# Shaping a minibinder against a Pseudomonas HPt domain

A histidine, the residue for which histidine phosphotransfer domains are named, sat on one helix of our site, in a surface that mixed leucines and valines with charged side chains. The target was an HPt domain-containing protein from Pseudomonas, and the binder was a helical minibinder of 78 residues.

The target sequence: MHTLVGSEPTMLQHILSELLSNNRTDLQTLETLLRDQATAELSELAHRIKGAARVVKGEQLVESCRQLEDACQSPDLNMPLVSDCVEQVKQAIVTLEQQLLEQYDGSAPLAG

The starting binder: QSMSKISILHLLRFYILLQRDPEEAKNEFEKAVAEAGGNISPEERKELEGKGILYEAYKNGEDIDDEIVDRIYRILRQ

Co-folded model of the target and the binder:
Amino acid sequence: MHTLVGSEPTMLQHILSELLSNNRTDLQTLETLLRDQATAELSELAHRIKGAARVVKGEQLVESCRQLEDACQSPDLNMPLVSDCVEQVKQAIVTLEQQLLEQYDGSAPLAG
Amino acid sequence: QSMSKISILHLLRFYILLQRDPEEAKNEFEKAVAEAGGNISPEERKELEGKGILYEAYKNGEDIDDEIVDRIYRILRQ
């Protein structure tokens, strides 16, 4: 199929690959930071993810990230709450990812 | 008028790149503009660049707020 698009993948496939790779990194980093109880770093990561989510108007992910930030910055730190907020952010990332893939017609397979 | 799905994905990648590679982020923003049909006026482009919002906000630890996002969407929906 060199014949269909010449010698390069579609621009859409490249964008999706970068977005999927970034999501896998964020999911892994969220788990690592939670495991290490690195709440300051968790708050910083939630802040970054929230910014990206605002660009694509991913309201569920924006709200989940806000809640994680709030939990990490609470003077009465509650690690079970932080853990629950991390799981909500992870679920929201996956949900937004699936929504973007559906809008893209699902033509690019997910990398592992 | 709805914005192209490709333009939205370029904007998402643009924001991700701002954290790691601001020069490549600039290139990615130009791709979003191109996919919107090149409709950003010279005045609008200069405003966004002059404010530093698209290219420098991340370097200073600033947040992308709803006003900035709404401004970008309005510009690109032209």
């Amino acid at each position: 199929m060199h014949t269909l698009v010449g010698s390069e993948p579609t621009m859409l496939q490249h964008i999706l690959s970068e977005l999927l790779s970034n999501n896998r990194t964020d999911l892994q980093t969220l788990e690592t930071l939670l495991r290490d109880q690195a709440t300051a770093e968790l708050s910083e990561l939630a802040h970054r993810i929230k910014g990206a989510a605002r660009v694509v108007k991913g309201e569920q992910l924006v709200e989940s990230c806000r809640q994680l930030e709030d939990a990490c910055q609470s003077p009465d730190l509650n690690m079970p709450l932080v853990s629950d907020c991390v799981e909500q952010v992870k679920q929201a990332i996956v949900t937004l990812e699936q929504q973007l893939l559906e809008q893209y017609d699902g033509s690019a397979p997910l990398a592992g | 008028q709805s914005m192209s799905k490709i333009s939205i994905l370029h904007l998402l990648r643009f924001y991700i790149l701002l954290q790691r590679d601001p020069e490549e982020a600039k290139n990615e923003f130009e791709k979003a503009v191109a996919e919107a049909g090149g409709n950003i006026s010279p005045e609008e482009r200069k405003e966004l660049e002059g404010k530093g919002i698209l290219y420098e906000a991340y370097k200073n630890g600033e947040d992308i707020d709803d006003e900035i996002v709404d401004r970008i969407y309005r510009i690109l929906r032209q």

Every structure and binding effect described here was predicted by computation, not measured. A script chose the swaps, and each variant was built on, and compared with, the best design so far, which we called the template.

## Asp66Gln

We began with Asp66Gln, in the binder's fourth helix, and the prediction was essentially no change from the template. The swap removed a negative charge, but neither version could be placed reliably on the target, so we had no contacts to interpret. The starting design remained the template.

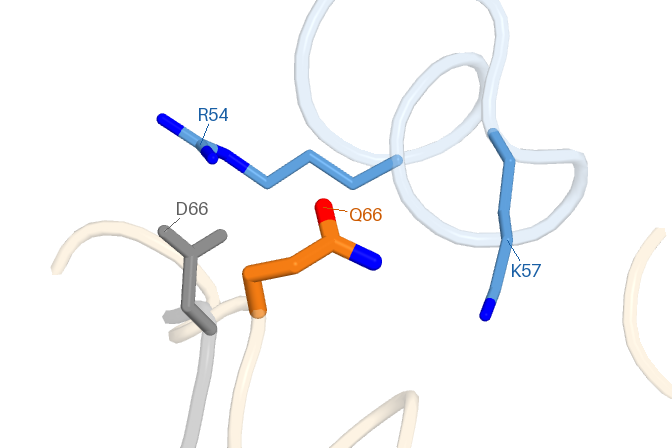
Binder swap Asp66Gln, with the old side chain in gray, the new one in orange, and target Arg54 and Lys57 in blue. Each close-up shows one of several predicted models, with close polar atoms joined by dashes; the text goes by what most predictions agree on, which may be fewer bonds.

## Lys5Phe

For Lys5Phe, in the binder's first helix, the computed verdict was improved binding. With lysine, the binder had no well-defined position. With phenylalanine it had one, and the ring lay against target Leu100, Gln103 and Tyr104. This largely nonpolar patch probably suited an aromatic ring better than a flexible, charged chain. The variant became the template.

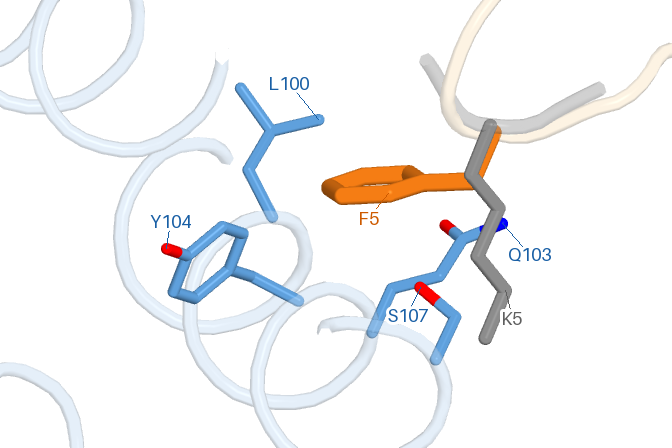
Binder swap Lys5Phe beside target Leu100, Gln103, Tyr104 and Ser107.

## Tyr58His

Carrying Tyr58His in its third helix, the binder was expected to attach about as firmly as before. Neither ring made lasting contact with the target. Elsewhere, binder Leu11 settled against target Val55 without evident benefit, and we kept the template.

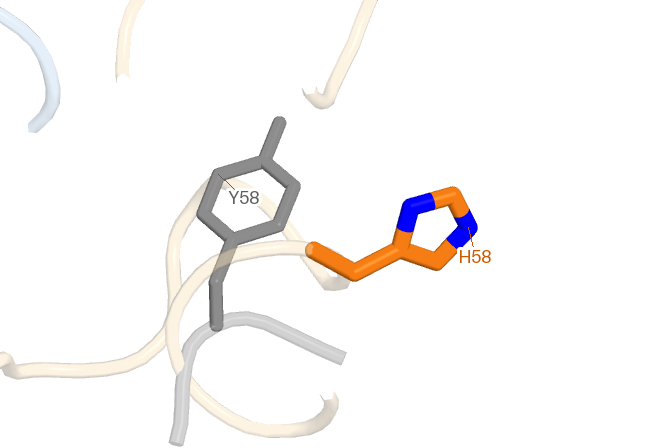
Binder swap Tyr58His, with no target residue near enough to draw.

## Leu11Phe, Lys31Ile and Val69Tyr

Our calculations indicated that Leu11Phe, Lys31Ile and Val69Tyr together disfavored complex formation. In the template, Leu11 grazed target Val55, Lys31 in the second helix had no regular partner, and Val69 in the fourth rested on target Arg54 and Lys57. The variant no longer docked reliably. Larger rings at binder positions 11 or 69 may have crowded the interface, but we could not separate their effects. None of the swaps was kept.

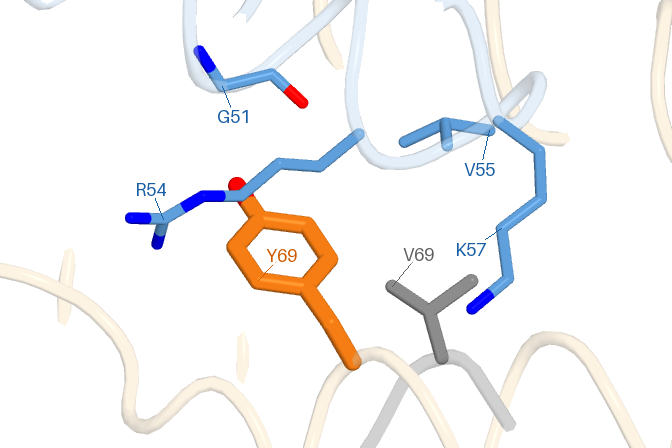
Binder swap Val69Tyr with target Gly51, Arg54, Val55 and Lys57.

## Phe5Leu

The Phe5Leu variant's predicted affinity appeared lower than the template's. The binder's phenylalanine had covered target Leu100, Gln103 and Tyr104, and with leucine the whole placement became uncertain. Leucine is also hydrophobic, so greasiness alone seemed insufficient, and the ring's broad, flat face probably mattered. Phenylalanine stayed.

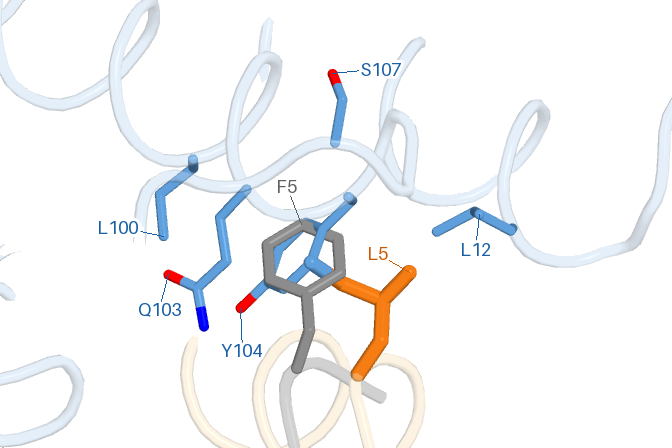
Binder swap Phe5Leu near target Leu12, Leu100, Gln103 and Tyr104.

## Ile6Leu, His10Gln and Leu12Ala

Next came Ile6Leu, His10Gln and Leu12Ala, all in the binder's first helix, and the prediction was a large improvement on the template. Binder Ile6 had met target Leu12, whereas leucine reached target Met11 as well. Binder His10 had only brushed target Met11 and Ile15, whereas glutamine sat against Ile15. Binder Leu12 had pressed on target Leu19, Ala52 and Val56, whereas alanine met target Val55.

The changes spread. Binder Leu9 gained contact with target Leu100, binder Arg13 with target Glu18, and binder Ile16 with target Ala52. Salt bridges were lost from binder Asp63 to target Lys50 and from binder Asp70 to target Lys57. One plausible reading was that the small alanine let the helix seat better along its length, outweighing those charge pairs, although no variant isolated it. All three swaps entered the template.

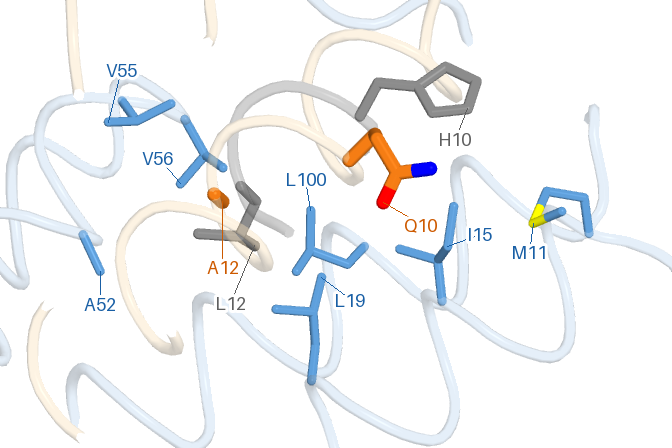
Binder swaps Leu12Ala and His10Gln among target Met11, Ile15, Leu19, Ala52, Val55 and Val56.

## Phe5Arg, Ala12Phe and Asp65Trp

For Phe5Arg, Ala12Phe and Asp65Trp, the computed verdict was greatly worsened binding. Binder Phe5 had been touching target Leu12, Leu100, Gln103 and Tyr104, binder Ala12 had met target Val55, and Asp65, in a binder loop, had skimmed target Arg54. Afterward, no dependable arrangement emerged. Charge in place of the ring and bulk in place of alanine were both plausible causes. The template stood.

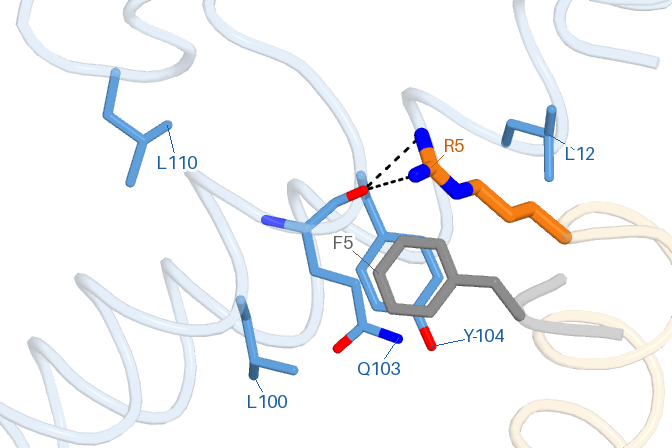
Binder swap Phe5Arg with target Leu12, Leu100, Gln103 and Tyr104.

## Gln19Asn

With Gln19Asn in its first helix, the binder was predicted to hold on with about equal firmness. Glutamine had leaned on target Arg48 and hydrogen-bonded to its backbone. The shorter asparagine kept the packing but lost the bond, which therefore seemed dispensable. The template retained glutamine.

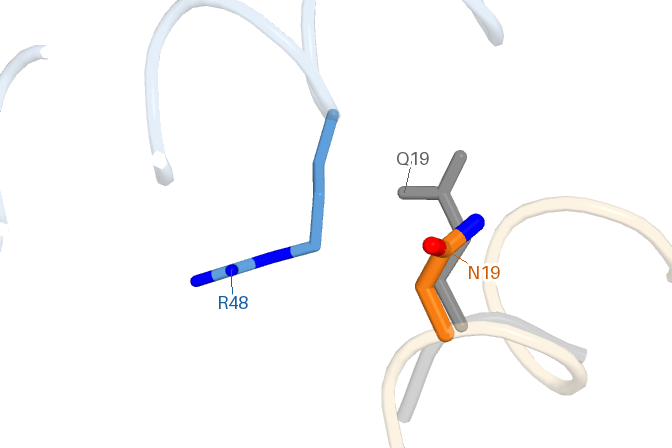
Binder swap Gln19Asn next to target Arg48.

## Asn27Ala

Our calculations indicated that Asn27Ala was roughly neutral toward complex formation. Alanine generally suits a helix, but this position in the binder's second helix had no consistent target contact before or after. We left the swap behind.

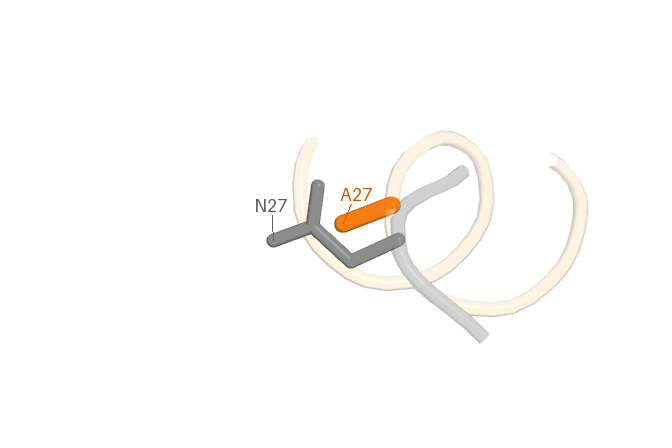
Binder swap Asn27Ala, with no target residue close enough to show.

## Leu6Phe, Ile8Gln and Gln19Arg

With Leu6Phe, Ile8Gln and Gln19Arg, modelled affinity appeared far lower than the template's. The new ring kept target Met11 and Leu12 and added Ile15, while binder Leu9 left target Leu100 and picked up target Ile15. Binder Ile8 had rested on target Val56, but glutamine only grazed Val55 and Val56. Binder Arg19 still lay against target Arg48, without the backbone hydrogen bond. Lost nonpolar packing and neighboring positive charges could both have contributed. We kept the template.

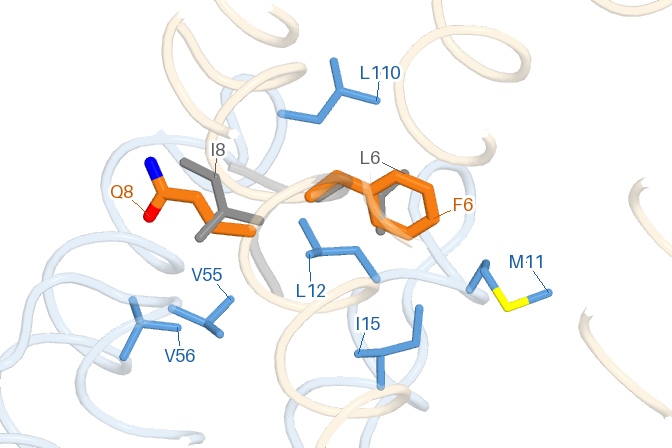
Binder swaps Leu6Phe and Ile8Gln with target Met11, Leu12, Ile15, Val55 and Val56.

## Leu6Met

Then came Leu6Met, with no appreciable change predicted. Methionine preserved the contacts with target Met11 and Leu12 and extended to Ile15, while binder Arg13 lost its contact with that isoleucine. A flexible, nonpolar chain seemed an adequate substitute, but it offered no gain, so leucine stayed.

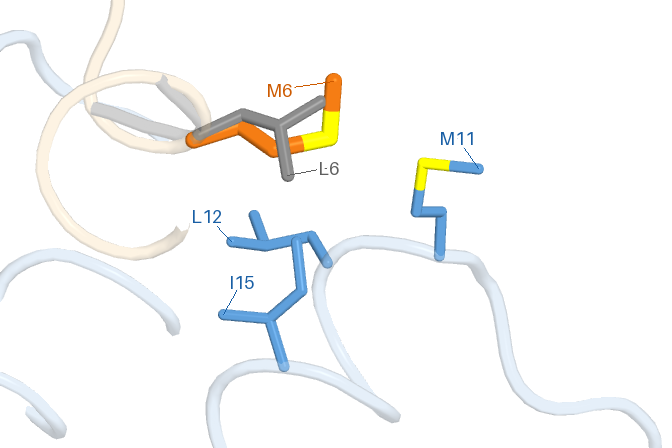
Binder swap Leu6Met facing target Met11, Leu12 and Ile15.

## Ile8Ala, Leu9Phe and Asp63Val

The verdict on Ile8Ala, Leu9Phe and Asp63Val was that predicted binding worsened. Alanine only skimmed target Val55 and Val56, giving up isoleucine's close fit on Val56. Binder Phe9 retained target Leu19 and Leu100 and added Val56, but binder Phe5 lost target Leu12 and Tyr104. In the binder loop, valine could not replace aspartate's hydrogen bond to target His47. The new ring may have displaced its aromatic neighbor, though any of these losses could have mattered. The variant was dropped.

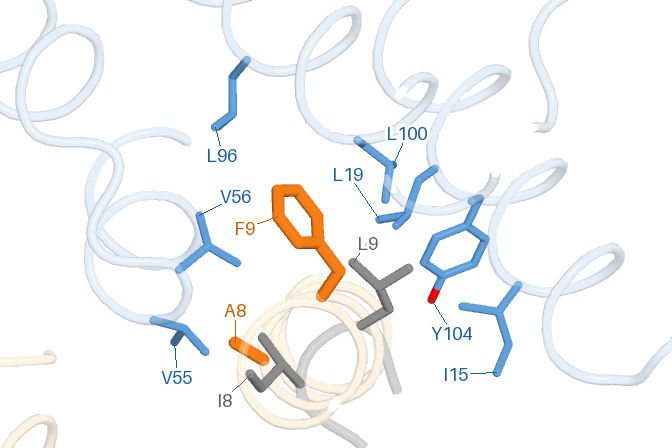
Binder swaps Leu9Phe and Ile8Ala near target Leu19, Val55, Val56, Leu100 and Tyr104.

## Ile8Ser, Leu11Ile and Asp66Glu

Carrying Ile8Ser, Leu11Ile and Asp66Glu, the binder was expected to attach less firmly. Small, polar serine made only glancing contact with target Val55 and Val56, although binder Ile11 sat closer to Val55 than leucine had. Glutamate lost aspartate's salt bridge to target Arg54 despite having the same charge, which suggested that reach mattered. Binder Arg13 also left target Ile15, and binder Ile64 left target Gly51. We could not assign the decline to one swap, and the template stood.

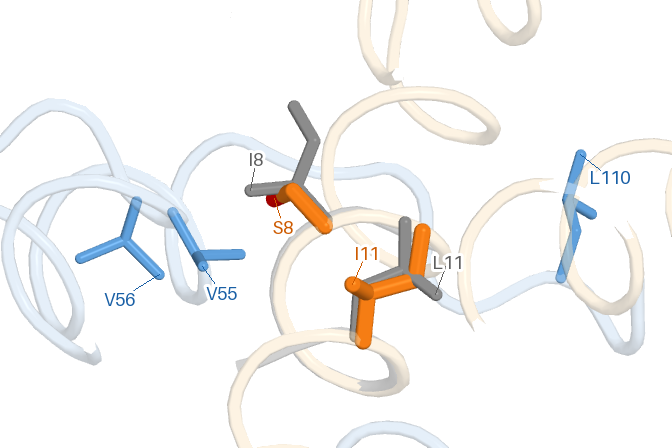
Binder swaps Ile8Ser and Leu11Ile beside target Val55, Val56 and Leu110.

## Leu6Phe, Leu9Lys and Arg13Glu

Our calculations indicated that Leu6Phe, Leu9Lys and Arg13Glu strongly disfavored the complex. Binder Leu6 had contacted target Met11 and Leu12, binder Leu9 had lain against target Leu19 and Leu100, and binder Arg13 had formed a salt bridge with target Glu18. The variant found no convincing placement. Keeping the old one would probably have buried a lysine among leucines and set two negative charges face to face. None of these swaps went forward.

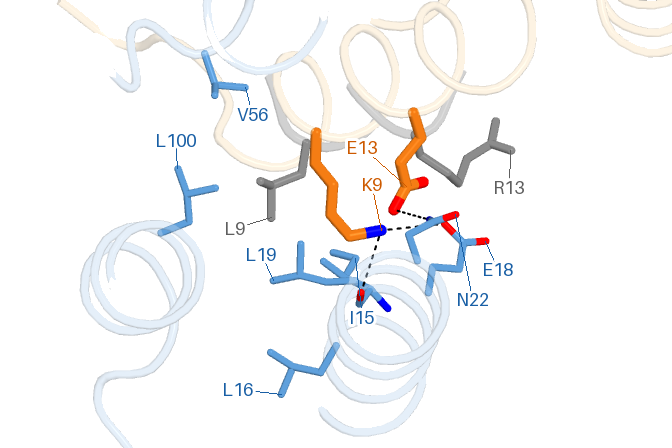
Binder swaps Leu9Lys and Arg13Glu with target Ile15, Glu18, Leu19 and Leu100.

## Arg13Leu

The Arg13Leu variant's computed affinity seemed about the same as the template's. Leucine gave up the salt bridge, yet still touched target Ile15 and Glu18 and added Leu19. Extra nonpolar contact may have made up for the missing charge pair. The template kept arginine.

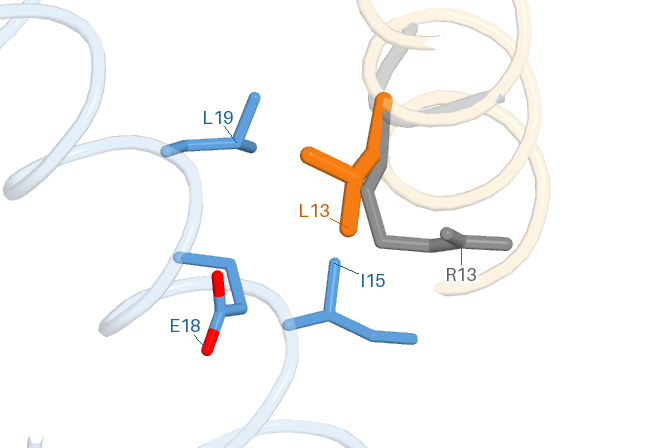
Binder swap Arg13Leu alongside target Ile15, Glu18 and Leu19.

## Leu6Phe, Arg20Gln and Tyr73Lys

For Leu6Phe, Arg20Gln and Tyr73Lys, the prediction was a large regression from the template. Phenylalanine again added target Ile15 to Met11 and Leu12. Binder Gln20 preserved arginine's hydrogen bond to target Asn22 but lost target Thr25. Binder Tyr73 had hydrogen-bonded to the backbone of target Val55 and lain along target Lys57, whereas lysine lost those interactions and brought a like charge near Lys57. Binder Tyr15 also lost target Ala52.

Repulsion was a plausible contributor. Every variant containing Leu6Phe had fared much worse, but always alongside other disruptive swaps, so its own effect remained unknown. The template was unchanged.

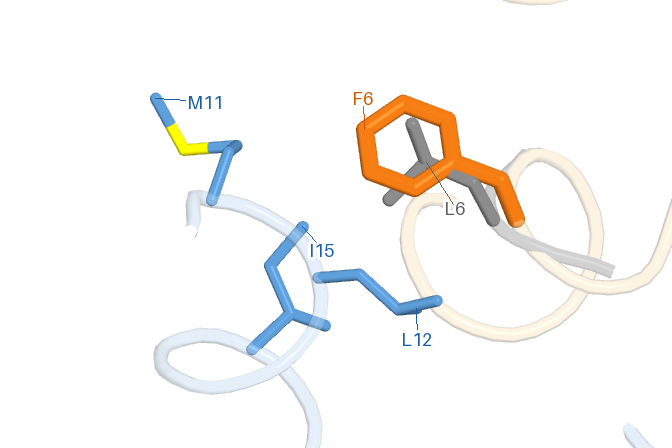
Binder swap Leu6Phe with target Met11, Leu12 and Ile15.

## Gln10Glu

For Gln10Glu, the computed verdict was that binding held about steady. Glutamate, similar in shape to glutamine, also rested on target Ile15, and this first-helix position seemed to tolerate the charge. The swap was not kept.

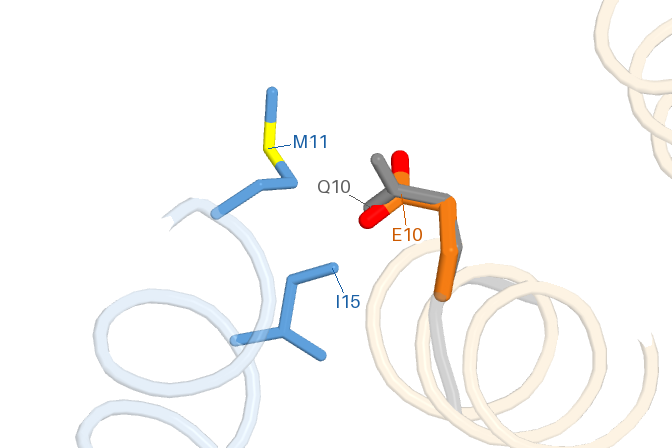
Binder swap Gln10Glu near target Met11 and Ile15.

## What the target asked of a binder

The best design overall carried Lys5Phe, Ile6Leu, His10Gln and Leu12Ala. It was predicted to bind far better than the start, with a confidently modelled interface.

Its sequence: QSMSFLSILQLARFYILLQRDPEEAKNEFEKAVAEAGGNISPEERKELEGKGILYEAYKNGEDIDDEIVDRIYRILRQ

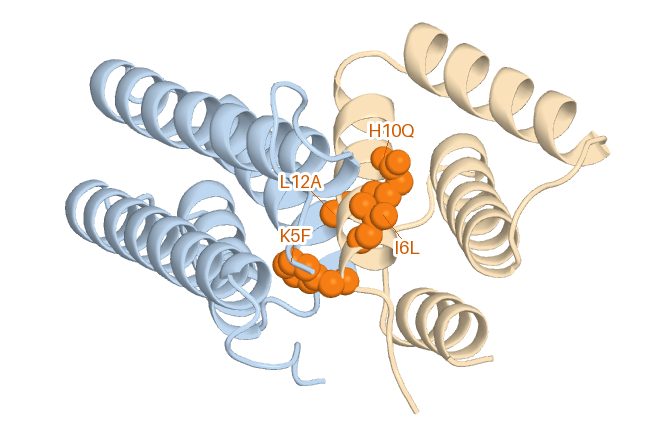
The whole final complex, with the target in pale blue, the binder in pale orange, and side chains that differ from the start as orange spheres.

The predictions favored a first helix with a closely fitted nonpolar face. The clearest preference was for phenylalanine over lysine or leucine at binder position 5, against target Leu100, Gln103 and Tyr104. Leucine or methionine at position 6 suited target Met11 and Leu12. Combined swaps pointed, less directly, to binder Ile8 on target Val56, binder Leu9 on target Leu19 and Leu100, and a small residue at binder position 12 against target Val55.

Around that core, the favored design paired binder Asp63 with target His47, binder Asp66 with target Arg54, and binder Val69 and Tyr73 with target Lys57. There was some freedom: binder position 10 accepted glutamate, 13 accepted leucine and 19 accepted asparagine, while swaps at 27 and 58, off the interface, made little difference.

The predictions disfavored combinations that put charge at binder positions 5 or 9, small or polar residues at 8, bulky rings at 6, 9, 12 or 69, or like charges opposite target Glu18, Arg48 or Lys57. Because those swaps came in groups, each remained a suspect rather than an established cause.